The target was a SWIM-type domain-containing protein, and the binder was a nanobody.

Target sequence: MNKDLDRIQSIVSEKRVKLHVFKPTQRKIWTVVGKGQEHWIDPDSNYCSCPGFYFGKLIGKTICYHLESAHLARHQNQVEEIVFSDDEFSDFLSGLIDDL

Starting nanobody: QVQLVESGGGSVQAGGSLRLSCAASGNTSNIAAMGWFRQGPGKEREGVASIDLYEDYAYYTDSVKGRFTISQDNAKNTIYLQMNSLKPEDTAMYFCAGLEVLSRSLPPKDAKIYWGRGTQVTVSS

Structure prediction before any mutation:
């Protein structure tokens, strides 16, 4: 059964891998919308804020499925870019934290 | 404040199946992930499987992938490990572990890991 692949493909095809760009500073924040929550990620260093990433390291896993989804979305050019002004940055961060 | 109690261990012949359970009790509302570890005779403890409880997403070590399935029942605060196609090298004390996250900071502050006492699984050839 390819349940894991199906979820990853759905995340990518539904544009749930997001790159947030804040202007004019050009700050960039990556997120992935998982099961009802949005998780902060860094696909270049393979970091994710989800408990599955943190606890998975204890059993020897290096990435979570959010990170796998992000790598696939970048490869397939399926990343949703969303532009904000720098004035919106604090509200954006508050929204991410509240999803936890 | 959180207790983890494993059950379902026992003896079985190679090729057989067992299902382990781990019930969490106490202040379980902040348990964000749970998993299974094992320690065989004369070996170091190793990870087996974990599940992100909110995402309902499971991770496995290579040695058990395809044979073991971790799952959860949220209403009972319980996780399971369905172990199929058991091999003698699966013989070990199996421990449940749970991750409590009290803070939503990045990385999580005040993370705690709770451990159960273990349940023995013995696979004979």
């Amino acid at each position: 059964m390819n349940k894991d692949l199906d979820r990853i493909q759905s995340i990518v095809s539904e544009k749930r891998v997001k790159l947030h760009v804040f202007k004019p500073t050009q700050r960039k924040i990556w997120t992935v919308v998982g099961k009802g929550q949005e998780h902060w990620i860094d696909p270049d260093s393979n970091y994710c804020s989800c408990p599955g990433f943190y606890f998975g390291k204890l059993i020897g896993k290096t990435i979570c499925y959010h990170l796998e989804s992000a790598h696939l979305a970048r490869h397939q050019n399926q990343v949703e870019e969303i532009v904000f002004s720098d004035d919106e940055f604090s509200d954006f961060l508050s929204g991410l934290i509240d999803d936890l | 404040q959180v207790q983890l109690v494993e059950s379902g261990g026992g003896s079985v012949q190679a090729g057989g199946s067992l299902r382990l359970s781990c019930a969490a009790s106490g202040n379980t509302s902040n348990i964000a992930a749970m998993g299974w570890f094992r320690q065989g005779p004369g070996k170091e403890r190793e990870g087996v499987a974990s599940i992100d409880l909110y995402e309902d997403y499971a991770y496995y070590t290579d040695s058990v992938k395809g044979r073991f399935t971790i799952s959860q029942d949220n209403a009972k605060n319980t996780i399971y490990l369905q172990m199929n196609s058991l091999k003698p090298e699966d013989t070990a004390m199996y421990f449940c572990a749970g991750l409590e996250v009290l803070s939503r900071s990045l990385p999580p502050k005040d993370a705690k890991i709770y451990w159960g006492r273990g349940t023995q699984v013995t696979v004979s050839s």

Numbering is sequential along each chain and follows no antibody scheme. The site on the target combined a hydrophobic helical face (P51, Y54, F55, L58, I59) with a more polar patch (R7, K35, H39, Y65, H66). At the start, residues from all three CDRs and framework F37 covered the helix, while CDR2 reached into the polar patch. Nothing was measured: the structures were predicted, and every effect on binding was a computational judgement of the modelled interface.

The first mutant, A97Y in CDR3, made predicted binding much weaker. A97 had only grazed target F55, and the tyrosine version could not be placed reliably on the target. There was probably too little room for a ring.

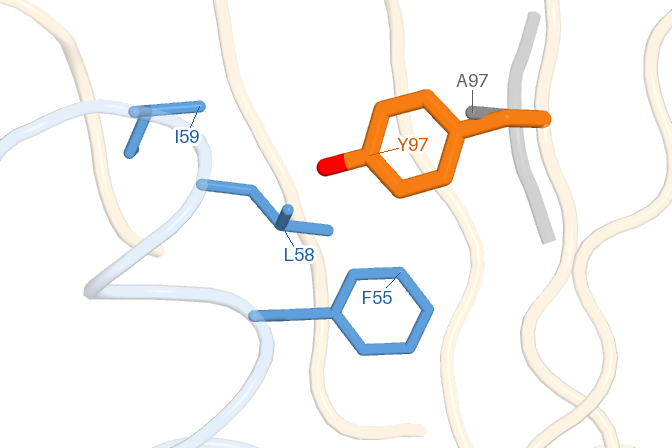
A97Y is shown near target F55, L58 and I59, with the old side chain gray, the new one orange and target residues blue. Throughout, dashed lines are the polar contacts of just the one model drawn; the description keeps to bonds found in a majority of the models.

With E55P in CDR2 and G98S in CDR3, the modelled interface deteriorated sharply. E55 had hydrogen-bonded to target H39, Y65, H66 and the K35 backbone, and through its own backbone to R7, whereas G98 only brushed target F55. No dependable binding mode emerged. Proline cannot replace the glutamate's side-chain bonds, a likely cause, although the serine may have contributed.

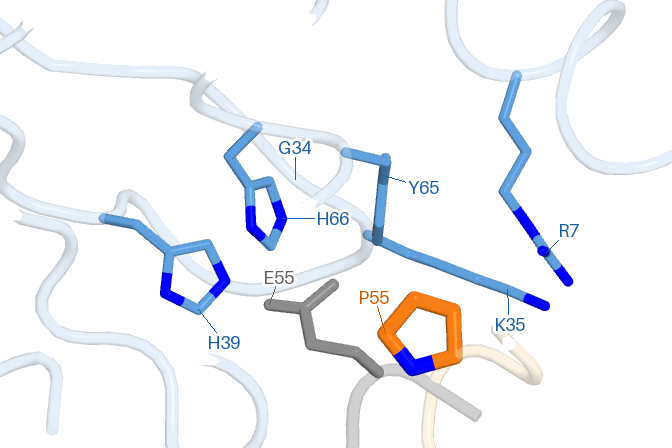
E55P is shown with target R7, K35, H39, Y65 and H66.

The CDR3 pair S103G and L106V was predicted to be helpful. Position 103 had no lasting contact before or after. L106 had rested on target W40 and S49; the shorter valine met Y47, S49 and L100. Valine may have fitted better, or glycine may have relaxed the loop. Both changes entered the parent sequence.

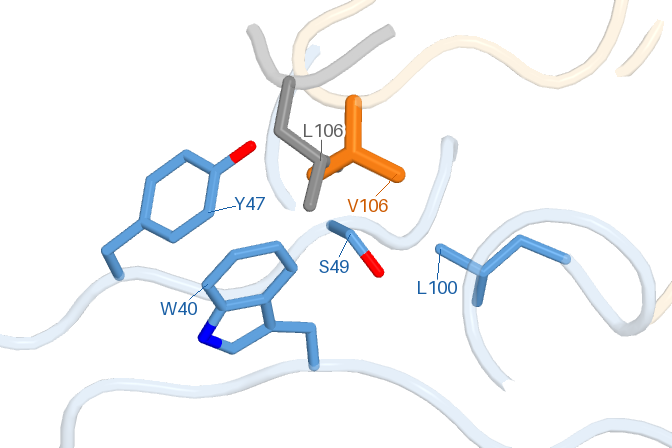
L106V is shown with target W40, Y47, S49 and L100.

Y57L in CDR2 made the modelled interaction much weaker. The tyrosine had lain against target D4, R7 and Y65, and with leucine the binder's placement became uncertain. A broad ring with a polar tip probably suited these charged and aromatic neighbours better than an aliphatic branch.

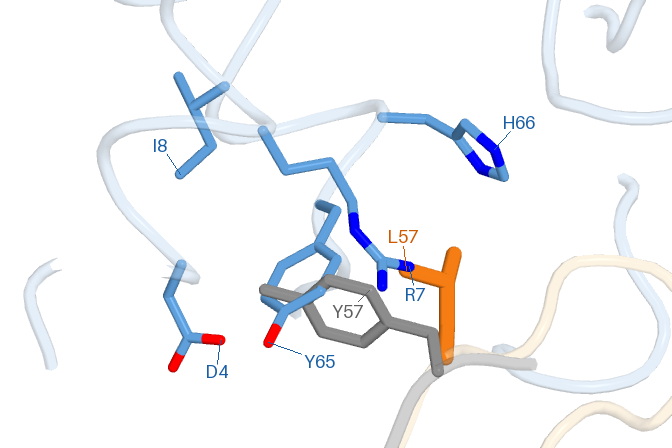
Y57L is shown with target D4, R7 and Y65.

Combining D56S in CDR2 with L99F in CDR3 was predicted to be very harmful. The D56 backbone had bonded to target R7, and L99 had sat against target P51, Y54 and F55. The mutant gave no reliable complex, so crowding at the helix could not be distinguished from a disturbed CDR2.

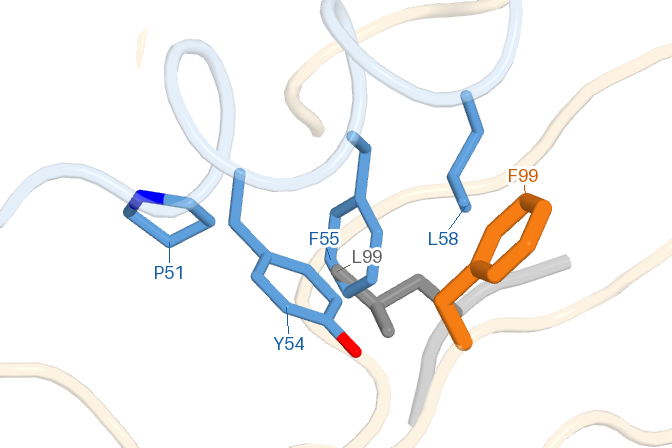
L99F is shown with target P51, Y54, F55 and L58.

Predicted binding was much weaker with Y54L and D56I, both in CDR2. Binder position 54 stayed marginal, while I56 kept the backbone bond to target R7 and added contact with K35. Binder E55 gained packing against target H39, but I113 lost target F55. The contacts did not clearly explain so large a setback.

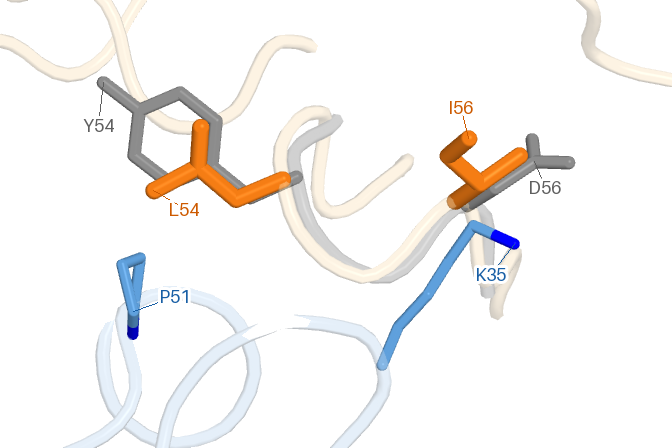
D56I and Y54L are shown with target K35 and P51.

The modelled interface deteriorated greatly with D56Y and L99W. No trustworthy arrangement remained to show whether the backbone bond to target R7 or the packing on P51, Y54 and F55 survived. Both side chains grew considerably, and either could have been too bulky.

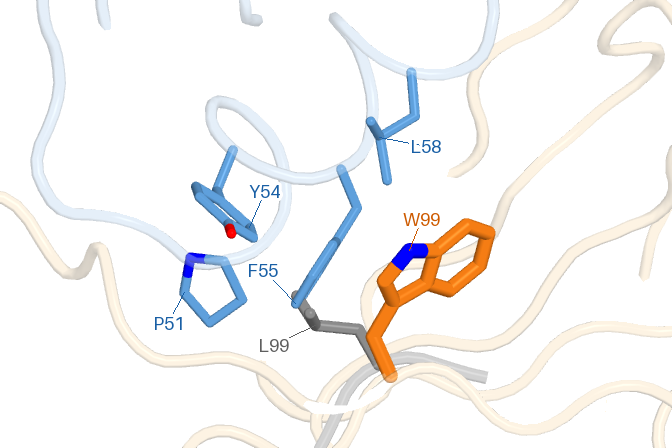
L99W is shown with target P51, Y54, F55 and L58.

E55Y together with A97V was predicted to be very harmful. In the parent sequence, E55 held its polar network and A97 lay against target F55; the mutant could not be positioned with confidence. Losing the carboxylate and adding a branch beside F55 were both plausible causes.

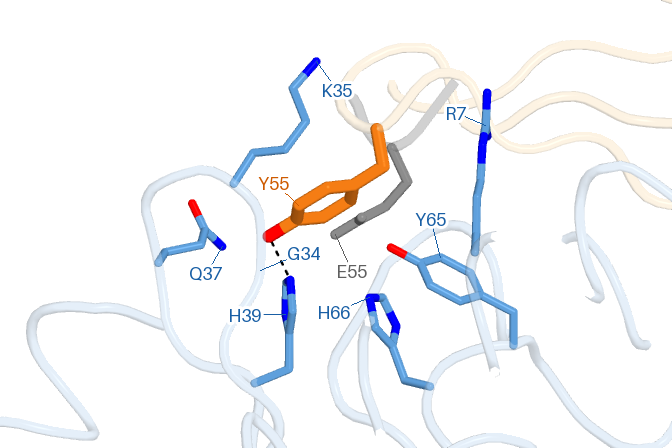
E55Y is shown with target R7, K35, H39, Y65 and H66.

When E55Y was paired with S50G in CDR2, the modelled interaction got weaker. Y55 still bonded to target R7, H39 and H66, but lacked the glutamate's bonds to Y65 and the K35 backbone. Glycine gave up most of the serine's contact with target F55 and I59. Nearby contacts shifted too: binder Y54 gained a bond to target K35, and D52 lost its bond to target G52. Either change could have been responsible.

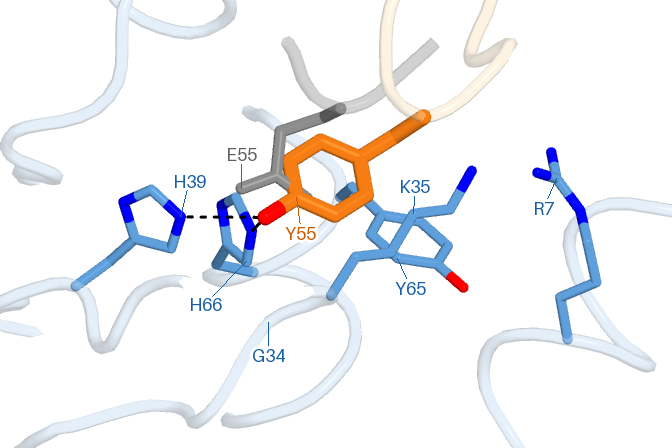
E55Y is shown with target G34, K35, H39, Y65 and H66.

Y54R alone made predicted binding stronger. The binder's tyrosine had skimmed target K35 and P51, and arginine did likewise while also just reaching Q37. Binder V106 lost its contacts with target Y47 and S49. These contacts did not explain the gain, though a flexible, charged residue may have suited the interface rim. R54 joined the parent sequence.

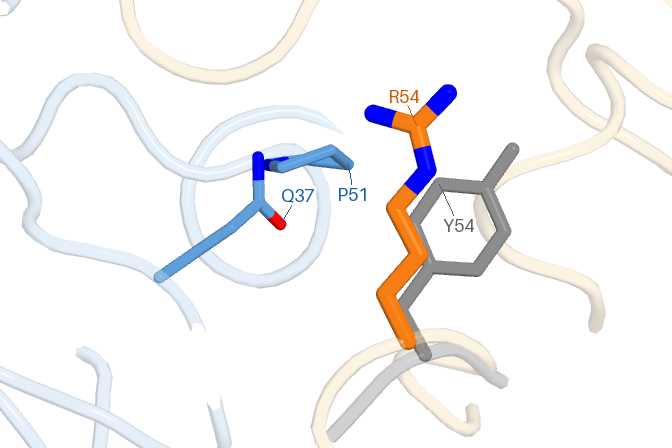
Y54R is shown with target Q37 and P51.

S50A with G98L was predicted to be harmful. Alanine kept the contact with target I59 but lost F55, and leucine touched F55 only faintly, as glycine had. Thinner coverage of F55 or unproductive bulk at 98 may have outweighed a new contact between binder Y59 and target G52.

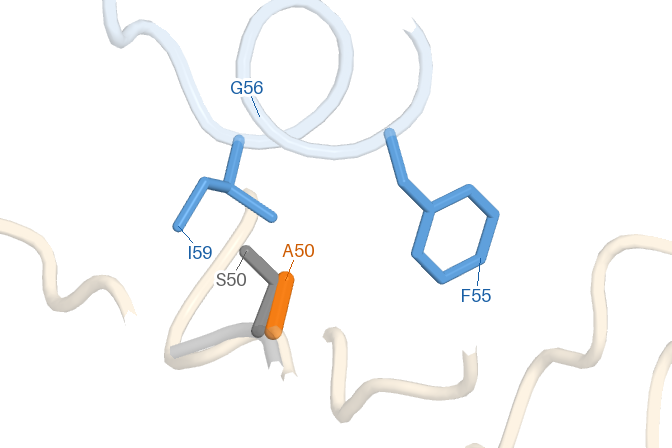
S50A is shown with target F55, G56 and I59.

The modelled interaction got much weaker with Y57H in CDR2 and P108I in CDR3. Histidine stayed on target Y65 but traded R7 for D4, while position 108 had no consistent contact in either form. The smaller ring may have covered the patch poorly, or removing proline may have loosened CDR3.

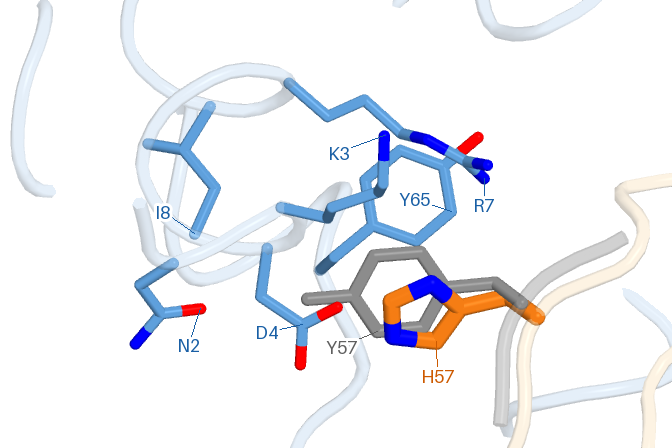
Y57H is shown with target D4, R7 and Y65.

L99F and G103L, both in CDR3, left predicted binding far weaker. F99 lay on target F55 and L58, giving up P51 and Y54, and L103 found no regular partner. Binder F37 lost target F55 and L58, and S50 also lost F55. This suggested that the ring displaced its neighbours from the helix, although losing glycine could also have strained the loop.

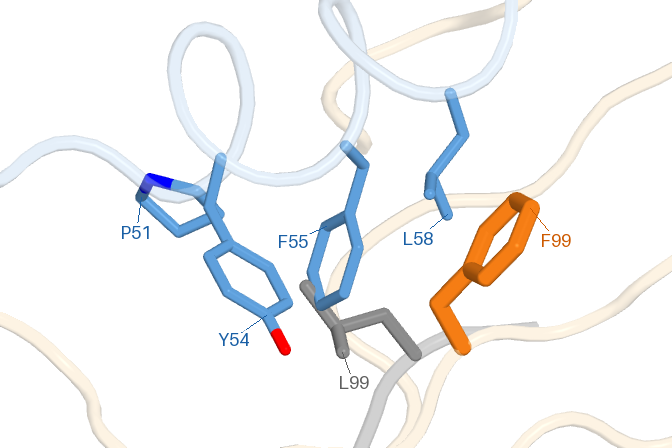
L99F is shown beside target P51, Y54, F55 and L58.

With G35A in CDR1 and R104F in CDR3, the modelled interface deteriorated severely. The new methyl group pressed on target F55, while binder F37 and A97 lost that contact. F104 rested on target Q37 as arginine had, and S105 gained a bond to target S49. Crowding around F55 or the missing charge may have been the cost.

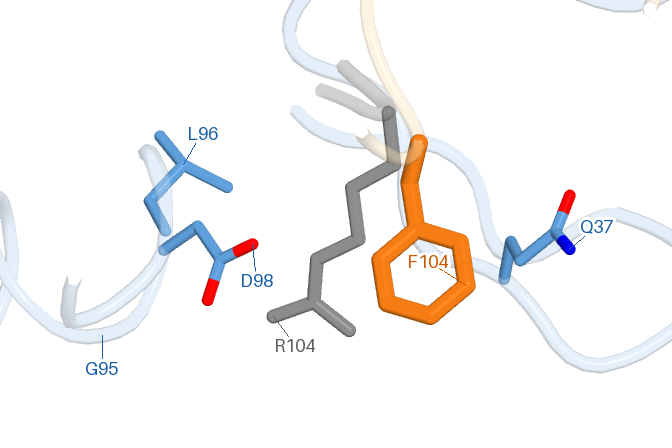
R104F is shown with target Q37, G95, L96 and D98.

The single CDR2 change Y59W was predicted to be very harmful. Y59 had leaned on target C64 and hydrogen-bonded to the Y65 backbone, and the mutant had no well-defined position on the target. Tryptophan is larger and lacks the hydroxyl, so it probably could not reproduce that fit.

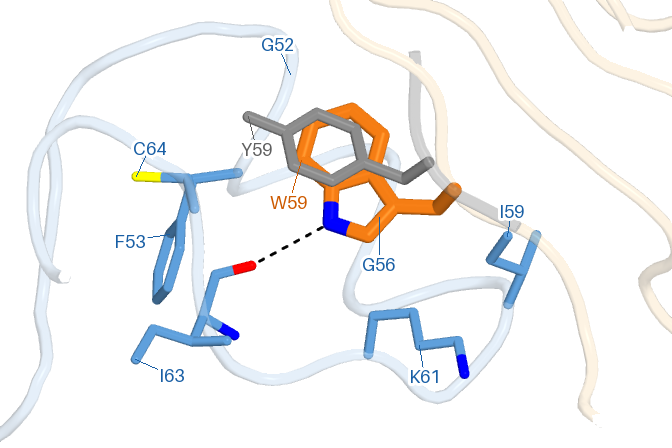
Y59W is shown with target G52, I59, K61 and C64.

The modelled interface improved with P107T and I113L in CDR3. I113 had scarcely reached target L58, whereas leucine settled against both F55 and L58. Position 107 remained without a stable contact. Binder S105 gained a bond to target S49 and P108 met target Y54, while L99 lost P51. Leucine's shape may have suited the helix, or replacing proline may have let the loop resettle. Both changes were kept.

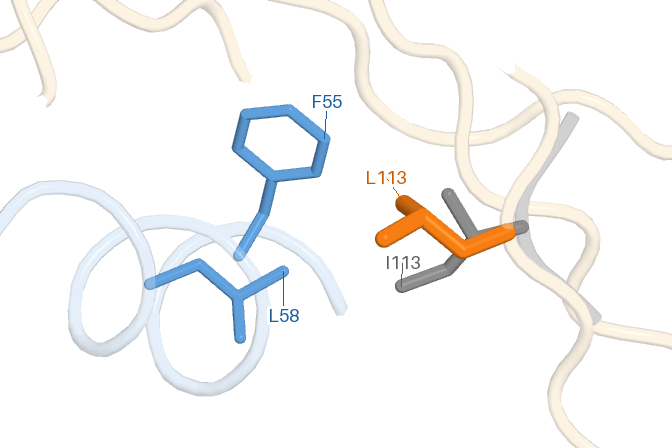
I113L is shown with target F55 and L58.

The best design carried Y54R, S103G, L106V, P107T and I113L. Its interface was modelled with confidence, and its predicted binding was much stronger than that of the starting nanobody.

Final sequence: QVQLVESGGGSVQAGGSLRLSCAASGNTSNIAAMGWFRQGPGKEREGVASIDLREDYAYYTDSVKGRFTISQDNAKNTIYLQMNSLKPEDTAMYFCAGLEVLGRSVTPKDAKLYWGRGTQVTVSS

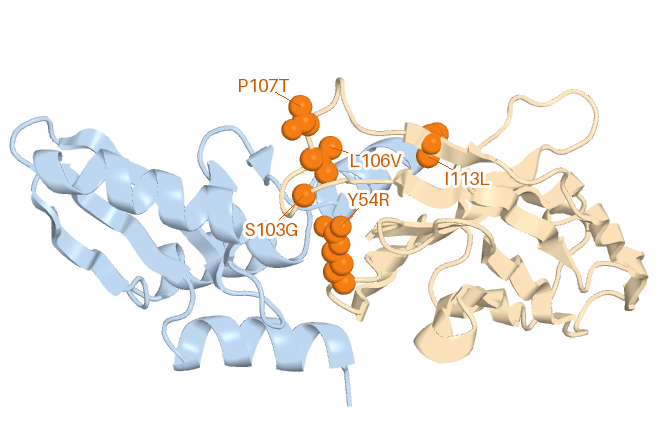
The whole final complex is shown with the target pale blue, the binder pale orange and the side chains that differ from the start as orange spheres.

At the target's hydrophobic helix, the predictions favored close packing without added bulk. Binder F37, L99 and L113 supplied the larger nonpolar side chains around target F55, with small residues at A33, G35, S50, A97 and G98. At the polar patch, they favored glutamate at binder position 55 for its hydrogen bonds and tyrosines at 57 and 59, with D56 retained and arginine at the peripheral position 54. In the favored CDR3, which included G103 and T107, R104 formed a salt bridge with target D99, and S105 and the V106 backbone bonded to target S49.

The clearest changes to avoid were A97Y, Y57L and Y59W, each predicted to be very harmful alone. Enlarging binder positions 35, 98 or 99, or replacing S50, E55, D56 or R104, was also disfavored, though that evidence came only from paired changes.